Binder design against a Hyphomicrobiales nuclease domain protein

The target is the Phage-Barnase-EndoU-ColicinE5/D-RelE like nuclease 3 domain-containing protein from Hyphomicrobiales.

Target sequence: MTDQKFRPLTLGQLPVEALKQFGLELTAGHVAFTIPAQKHAFERHPDTYMSCLPFLSQTVTEPTHVGQSPNHTDGGFELVREVTDSGLIVLVAVLIKPTKKGIYLVKSTYPIDYNKLENRVRRGHLVPVQ

Starting binder sequence: MSFEEAKEEVRKLYEYAKRVPSSPLTEEEKRDKLHRVLGKIYDLFEELYEDGLISKEAFKKANKAYIAIIRDEFLAPEILVEMARRLFKVLQ

The predicted pose of the binder on its target:
């Protein structure tokens, strides 16, 4: 088994303006990625986790799409970036309730394909960021 | 995956979890193993929910447990085992 070294990551400021375009008015704060969440994302998506890593901060701070699951059962929202010239589409799911210090926590991250992105946009679950 | 296959996998994960607190491991190692158990149980519940095999209420229990370990990575091993037990019981 591969021993990945995990440490807490800070991914940047929550994109409050982009989320407002979707109808979410959230307080400003940093987005962080805890070790348990990183380990779970790596274990669930071992073939693609390393490909997404370089783009997590960019996905959080400069998403191309934002949205929420239709029933909000995961208690969060989604930040998505189509990474130009790579064919990669990175999704970062973030918990909607921040910590007491105002820090938002990543729940999961993984790539999606174009069909999934297009379907989510068509259904209004994701909206492009202007 | 069928409901019965997922139920059996959750049972195996819970049986494993029960052995972790008494293992000759550090507290950090115990938490690491139990976080992994809860992540796998969460993934199984999510798959069952997406396939229409469990209720939204059942999935919310798994989601709440998983969110709890993200928000507090230092929960005691005994608490983590109890969380796994509760999720095992949801499928009974």
């Amino acid at each position: 088994m591969t021993d990945q070294k995990f440490r807490p990551l800070t991914l940047g400021q929550l994109p409050v303006e982009a989320l407002k375009q979707f109808g979410l008015e959230l307080t400003a704060g940093h987005v962080a990625f805890t070790i348990p969440a990183q380990k779970h994302a790596f274990e669930r998506h071992p073939d693609t986790y390393m490909s997404c890593l370089p783009f997590l901060s960019q996905t959080v701070t400069e998403p191309t799409h934002v949205g929420q699951s239709p029933n909000h059962t995961d208690g969060g929202f989604e930040l998505v970036r189509e990474v130009t010239d790579s064919g990669l589409i990175v999704l970062v799911a973030v918990l909607i309730k921040p910590t007491k210090k105002g820090i938002y926590l990543v729940k999961s991250t993984y790539p999606i394909d174009y069909n999934k992105l297009e379907n989510r946009v068509r259904r209004g679950h994701l909206v492009p960021v202007q | 995956m069928s409901f019965e296959e997922a139920k059996e996998e959750v049972r195996k994960l819970y049986e494993y979890a029960k052995r972790v607190p008494s293992s000759p491991l550090t507290e950090e190692e115990k938490r690491d193993k139990l976080h992994r158990v809860l992540g796998k149980i969460y993934d199984l519940f999510e798959e069952l929910y997406e396939d229409g095999l469990i209720s939204k209420e059942a999935f919310k229990k798994a989601n709440k447990a998983y969110i709890a370990i993200i928000r507090d990575e230092f929960l005691a091993p005994e608490i983590l085992v109890e969380m796994a037990r509760r999720l095992f019981k949801v499928l009974q």

All structures and binding effects described here are computed predictions, not measurements.

1. With alanine in place of Gly39 and glutamate in place of Tyr66, predicted binding drops sharply from the starting binder, which remains the reference. Ala39 touches target His40 but lacks the glycine's backbone hydrogen bond to it. Glu66 keeps a hydrogen bond to that histidine but loses the ring's contact with target Lys107. Crowding at 39 or the missing ring could be responsible.

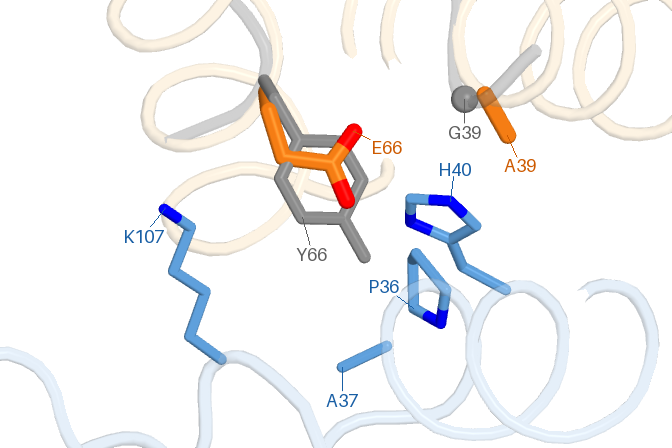
Ala39 and Glu66 near target Pro36, Ala37, His40 and Lys107, with old side chains gray, new ones orange and target residues blue. These views use one predicted model apiece and draw its polar contacts as dashes; a bond that most other predictions lack is treated as absent in the text.

2. The variant with arginine in place of Tyr42 and phenylalanine in place of Ile67 looks like a far worse binder in the predictions and is set aside. In the reference, Tyr42 hydrogen-bonds to target Lys107 and Ile67 rests against target Leu95. The variant cannot be placed reliably, so charge repulsion and excess bulk are only possible explanations.

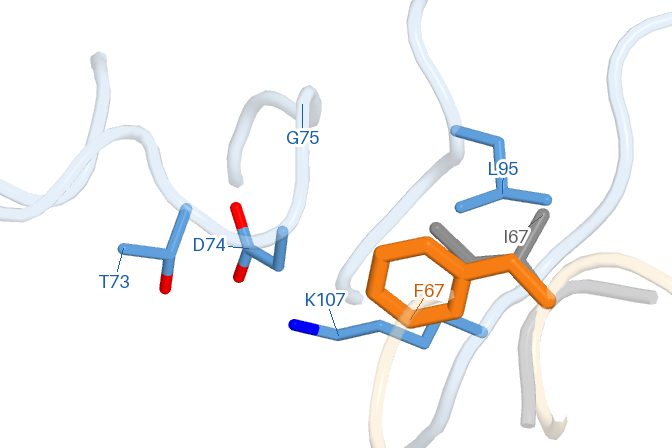
Phenylalanine in place of Ile67, with target Thr73, Asp74, Gly75, Leu95 and Lys107.

3. Tyrosine in place of Arg36, with aspartate in place of Glu50, improves predicted engagement, and this variant becomes the reference. Tyr36 stays against target Glu43 without the arginine's salt bridge. The shorter Asp50 hydrogen-bonds to target His72, where glutamate had no steady partner, and binder Tyr49 and Phe59 also settle against that histidine. A better fit to this loop may outweigh the lost salt bridge.

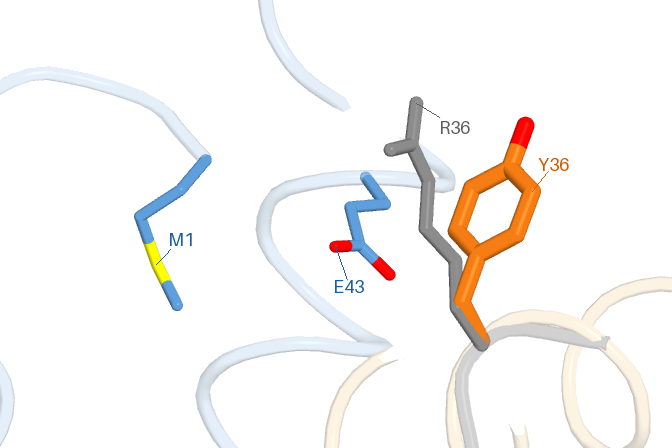
Tyrosine in place of Arg36, with target Met1 and Glu43.

4. Aspartate in place of Glu46, with methionine in place of Asp50, has a neutral influence on predicted binding, so neither is kept. Asp46 preserves the salt bridge with target Arg44 and gains a hydrogen bond to target His72, while Met50 gives up its predecessor's bond to that histidine and touches target Asn71. One hydrogen bond may simply replace the other.

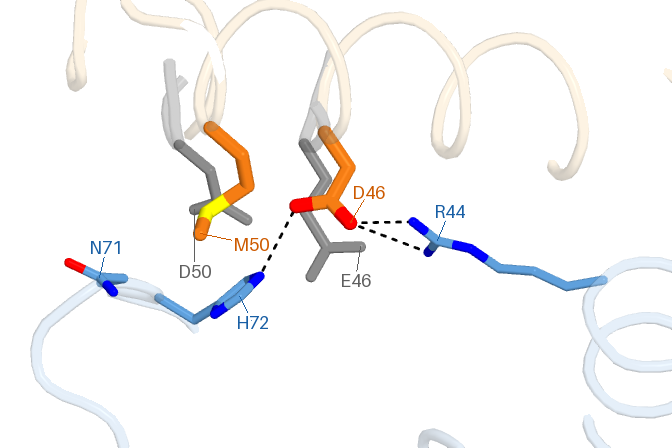
Asp46 and Met50, with target Arg44, Asn71 and His72.

5. Given phenylalanine in place of His35 and aspartate in place of Asn63, the binder is expected to hold the target about as before, and the reference stands. Phe35 meets target Pro36 more fully, and Asp63 turns a hydrogen bond with target Lys107 into a salt bridge. Binder Ile70 shifts from target Leu105 and Lys107 toward Thr34 and Pro36, so gains and losses may cancel.

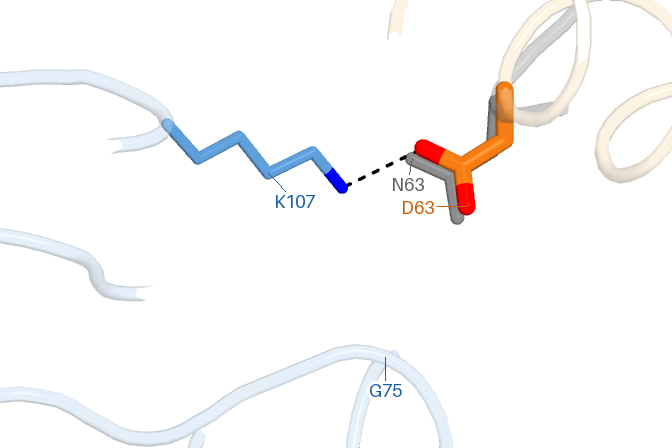
Aspartate in place of Asn63, with target Gly75 and Lys107.

6. With lysine in place of His35 and leucine in place of Lys60, predicted binding falls steeply, and the pair is discarded. Position 35 only grazes target Pro36 before and after. Leucine cannot reproduce the salt bridge between Lys60 and target Asp74, a plausible cause, although contacts with target His40 also thin out and the added charge at 35 may contribute.

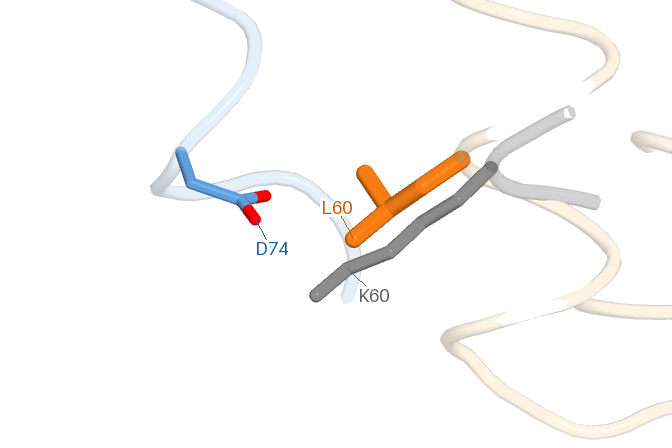
Leucine in place of Lys60, with target Asp74.

7. The variant with serine in place of Tyr36 and aspartate in place of Asn63 is modelled as a better binder and becomes the reference. The small serine hydrogen-bonds to target Glu43, which tyrosine only leaned against. Asp63 again pairs with target Lys107, and binder Lys56 gains a salt bridge with target Asp74. Since Asp63 brought no net gain alongside Phe35, the benefit may depend on Ser36.

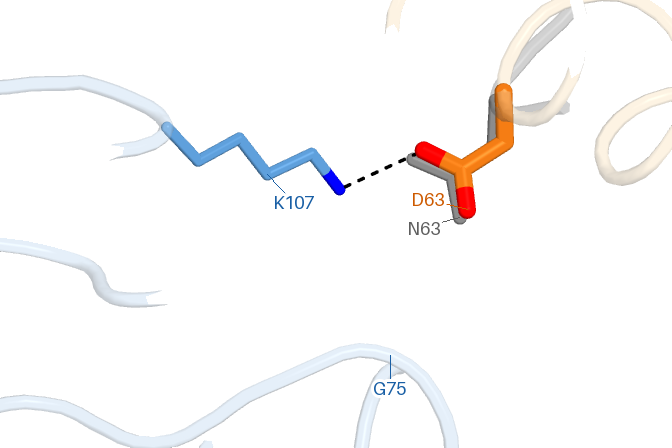
Aspartate in place of Asn63, with target Gly75 and Lys107.

8. Aspartate in place of Glu29, with methionine in place of Arg71, leaves predicted engagement comparable to the reference, which is retained. The shorter Asp29 no longer reaches target Met1. Met71 keeps contact with target Leu105 but loses Thr99 and the hydrogen bond to the Lys97 backbone. Those lost contacts appear to contribute little.

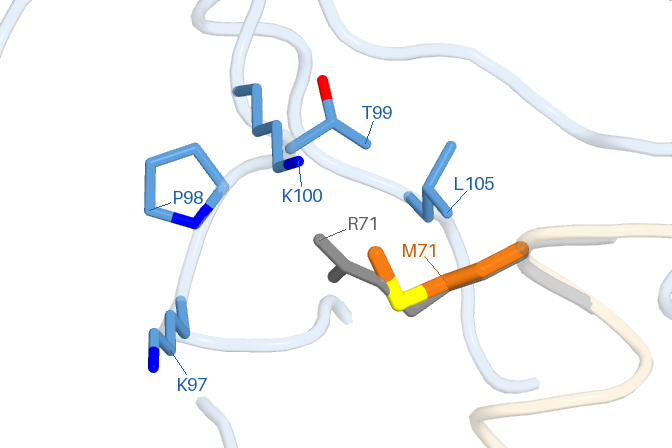
Methionine in place of Arg71, with target Lys97, Pro98, Thr99, Lys100 and Leu105.

9. Tryptophan in place of Asp43, with phenylalanine in place of Asp63, has little net influence on predicted binding and is not carried forward. Trp43 lies against target Arg44, giving up the salt bridge there and the hydrogen bond to target His40. Phe63 trades its predecessor's salt bridge with target Lys107 for contact with Gly75 and Leu95. The added nonpolar surface may compensate, as may binder Glu46, which now pairs with that lysine.

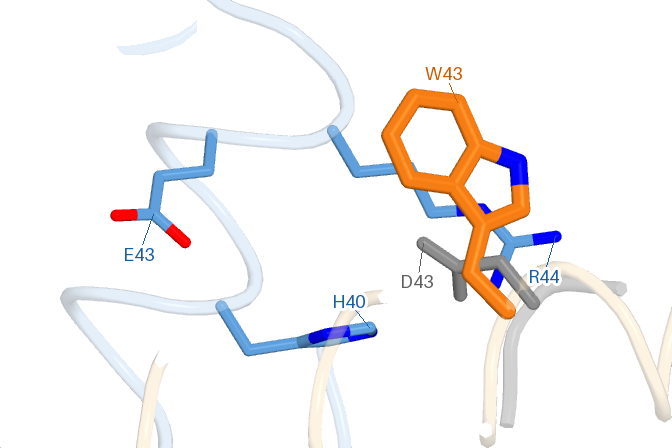
Tryptophan in place of Asp43, with target His40, Glu43 and Arg44.

10. Given lysine in place of Asp50 and glutamate in place of Arg71, the binder is predicted to bind much as before, so the reference stays. Lys50 touches target Asn71 instead of bonding to His72, which binder Glu46 takes over. Glu71 retains only the contact with target Leu105. Tolerance of both charge reversals suggests that neither charge is essential.

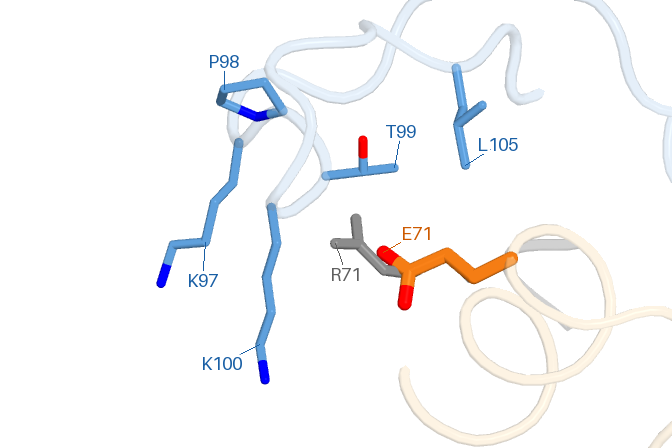
Glutamate in place of Arg71, with target Lys97, Pro98, Thr99, Lys100 and Leu105.

11. With glutamate in place of Gly39 and leucine in place of Phe59, computed binding drops far below the reference, and both are dropped. Glu39 presses on target His40 and brings a negative charge near target Glu43, which loses its bond to binder Ser36. Leu59 contacts target Thr73 instead of His72. Together with the Ala39 variant, this hints that position 39 has little room, though neither variant isolates it.

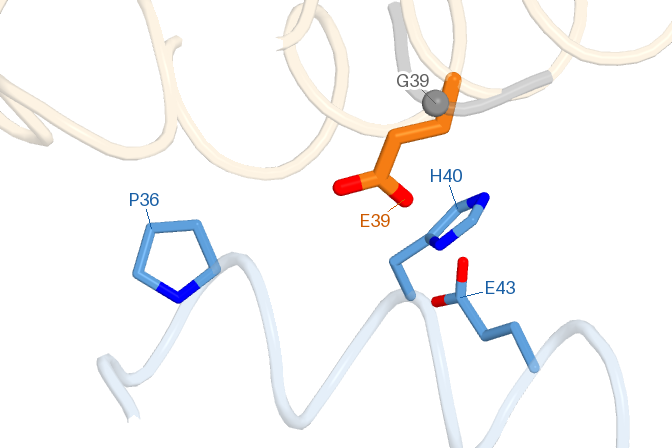
Glutamate in place of Gly39, with target Pro36, His40 and Glu43.

12. The variant with tyrosine in place of Glu29 and glutamine in place of Asp43 is predicted to be a far worse binder and is not kept. Tyr29 loses target Met1, a loss tolerated earlier. Gln43 still touches target Arg44 but forms neither the salt bridge nor the bond to His40, and binder Tyr42 leaves target Lys107. Glutamine may lack both the charge of aspartate and the broad surface of tryptophan.

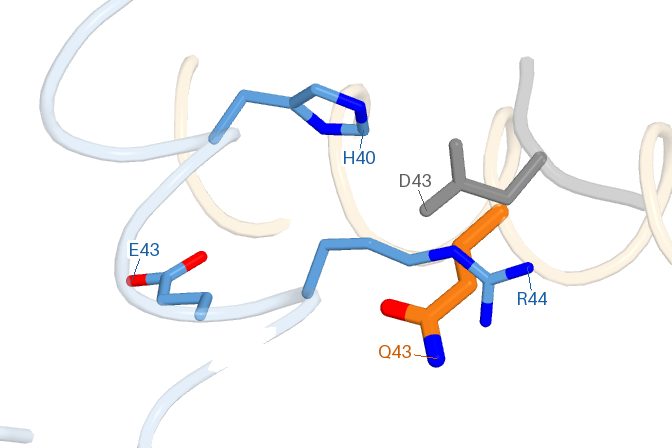
Glutamine in place of Asp43, with target His40, Glu43 and Arg44.

13. Alanine in place of Asp32, with methionine in place of Arg71, gives predicted engagement similar to the reference, which is unchanged. Ala32 removes the salt bridge with target Lys39, and Met71 again keeps only target Leu105. That salt bridge seems dispensable, perhaps because water competes for the charges.

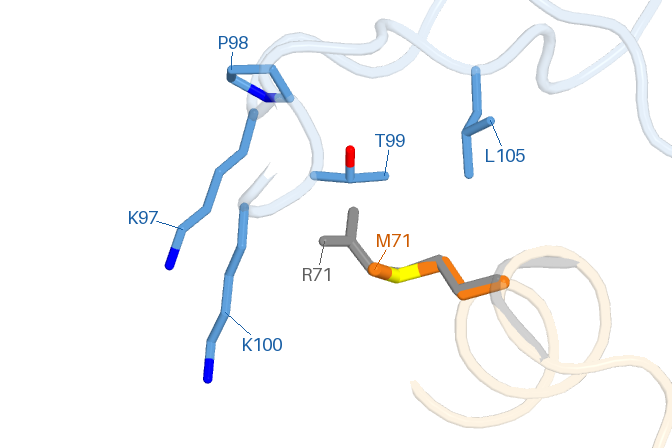
Methionine in place of Arg71, with target Lys97, Pro98, Thr99, Lys100 and Leu105.

14. Arginine in place of Tyr42, with tryptophan in place of Ile69, disfavors predicted binding, and the pair is rejected. Trp69 makes fuller contact with target Pro36. Arg42, however, replaces the tyrosine's hydrogen bond and packing with a positive charge close to target Arg44 and Lys107. Repulsion would fit both variants carrying this arginine.

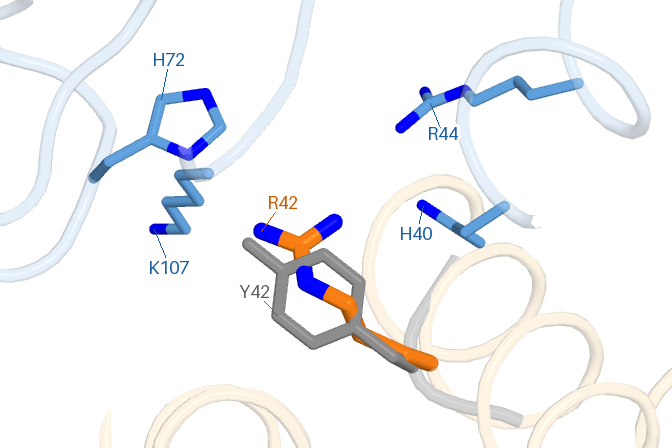
Arginine in place of Tyr42, with target His40, Arg44, His72 and Lys107.

15. Given lysine in place of Glu46 and tyrosine in place of Phe59, modelled binding is about as tight as before, and the reference holds. Lys46 lies against target His72, which glutamate only brushed in this reference. Tyr59 keeps the ring contact with that histidine and adds a hydrogen bond. The contacts do not explain why these additions bring no gain.

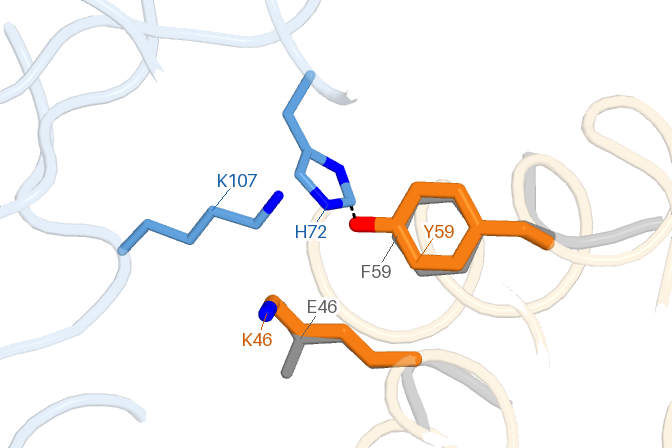
Tyr59 and Lys46, with target His72 and Lys107.

16. With asparagine in place of Asp63 and leucine in place of Arg71, predicted binding falls sharply, so neither is retained. Asn63 loses the salt bridge and scarcely reaches target Lys107, while Leu71 keeps only target Leu105. Methionine and glutamate at 71 were tolerated with the same contact, which points toward position 63. Unlike the Phe63 variant, this one gains no compensating contacts, though an effect of leucine cannot be excluded.

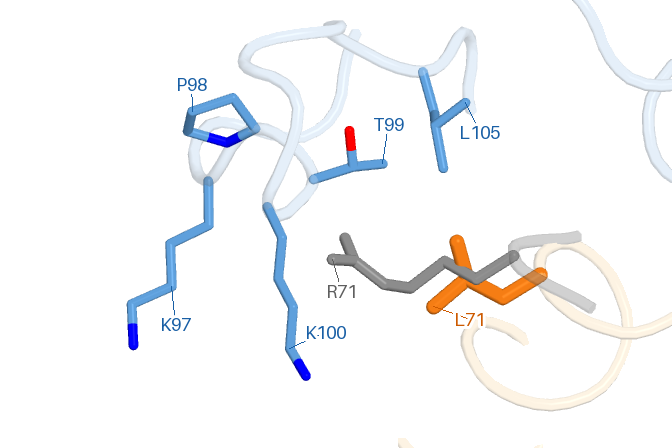
Leucine in place of Arg71, with target Lys97, Pro98, Thr99, Lys100 and Leu105.

17. The variant with arginine in place of Ser36 and glutamate in place of Asp50 looks like a worse binder in the model, and the reference stays. Both are starting residues. Arg36 regains its salt bridge with target Glu43, but Glu50 loses the bond to target His72, and binder Tyr49 loosens from the same loop. Other replacements for Asp50 were tolerated, so the long arginine may share the blame.

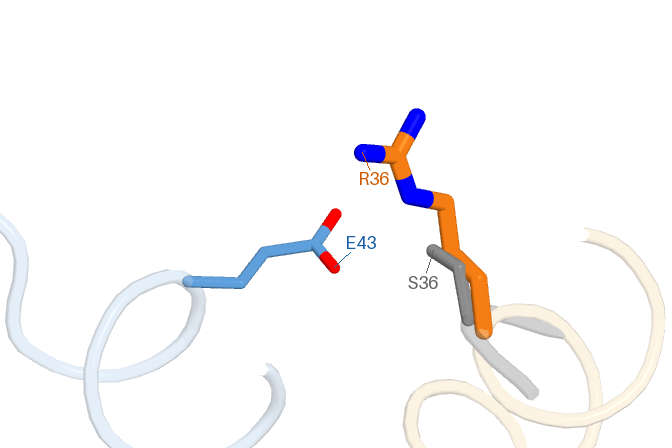
Arginine in place of Ser36, with target Glu43.

18. Phenylalanine in place of both Tyr49 and Tyr66 leaves predicted engagement comparable, and neither substitution is kept. Phe49 remains against target Asn71 and His72, and Phe66 against target His40 and Lys107, without the tyrosines' hydrogen bonds. The rings appear to matter more than the hydroxyls.

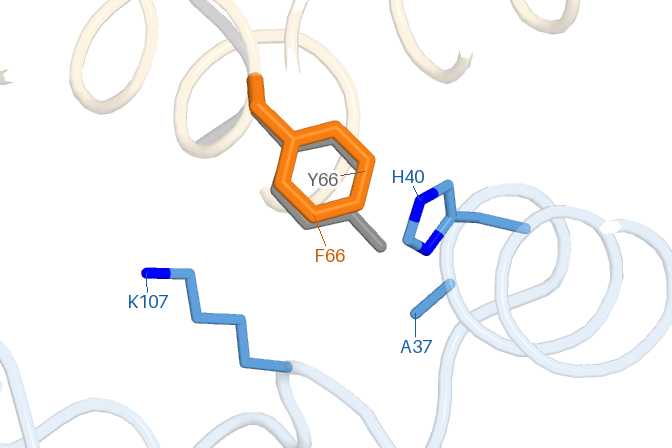
Phenylalanine in place of Tyr66, with target Ala37, His40 and Lys107.

The best design overall is variant 7, which carries Ser36, Asp50 and Asp63. It is predicted to bind far better than the starting binder, with a confidently modelled interface.

Final binder sequence: MSFEEAKEEVRKLYEYAKRVPSSPLTEEEKRDKLHSVLGKIYDLFEELYDDGLISKEAFKKADKAYIAIIRDEFLAPEILVEMARRLFKVLQ

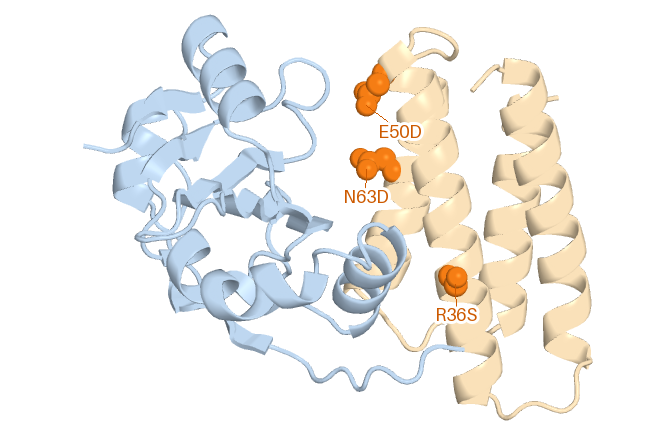
The final complex, with the target pale blue, the binder pale orange and side chains that differ from the start as orange spheres.

The predictions favor a binder whose second and third helices meet target His40, Arg44 and Lys107 with acids and aromatic rings: Asp43, Asp63, Tyr42 and a ring at 66. Against the target loop from Asn71 to Asp74, they favor rings at binder positions 49 and 59, a short acid at 50, and lysines at 56 and 60. Small residues suit the stretch facing target His40 and Glu43, with glycine at 39 and serine at 36. Binder Ile67 and Ile70 supply nonpolar contact with target Leu95, and Ile70 also with Pro36 and Ala37. Binder positions 32, 46 and 71 appear more forgiving.

The predictions disfavor arginine at 42, side chains at 39, glutamate at 66, leucine at 60, and neutral amides in place of Asp43 or Asp63, although large aromatics at those last positions are tolerated together. Because every variant changes a pair of residues, each of these preferences remains an inference.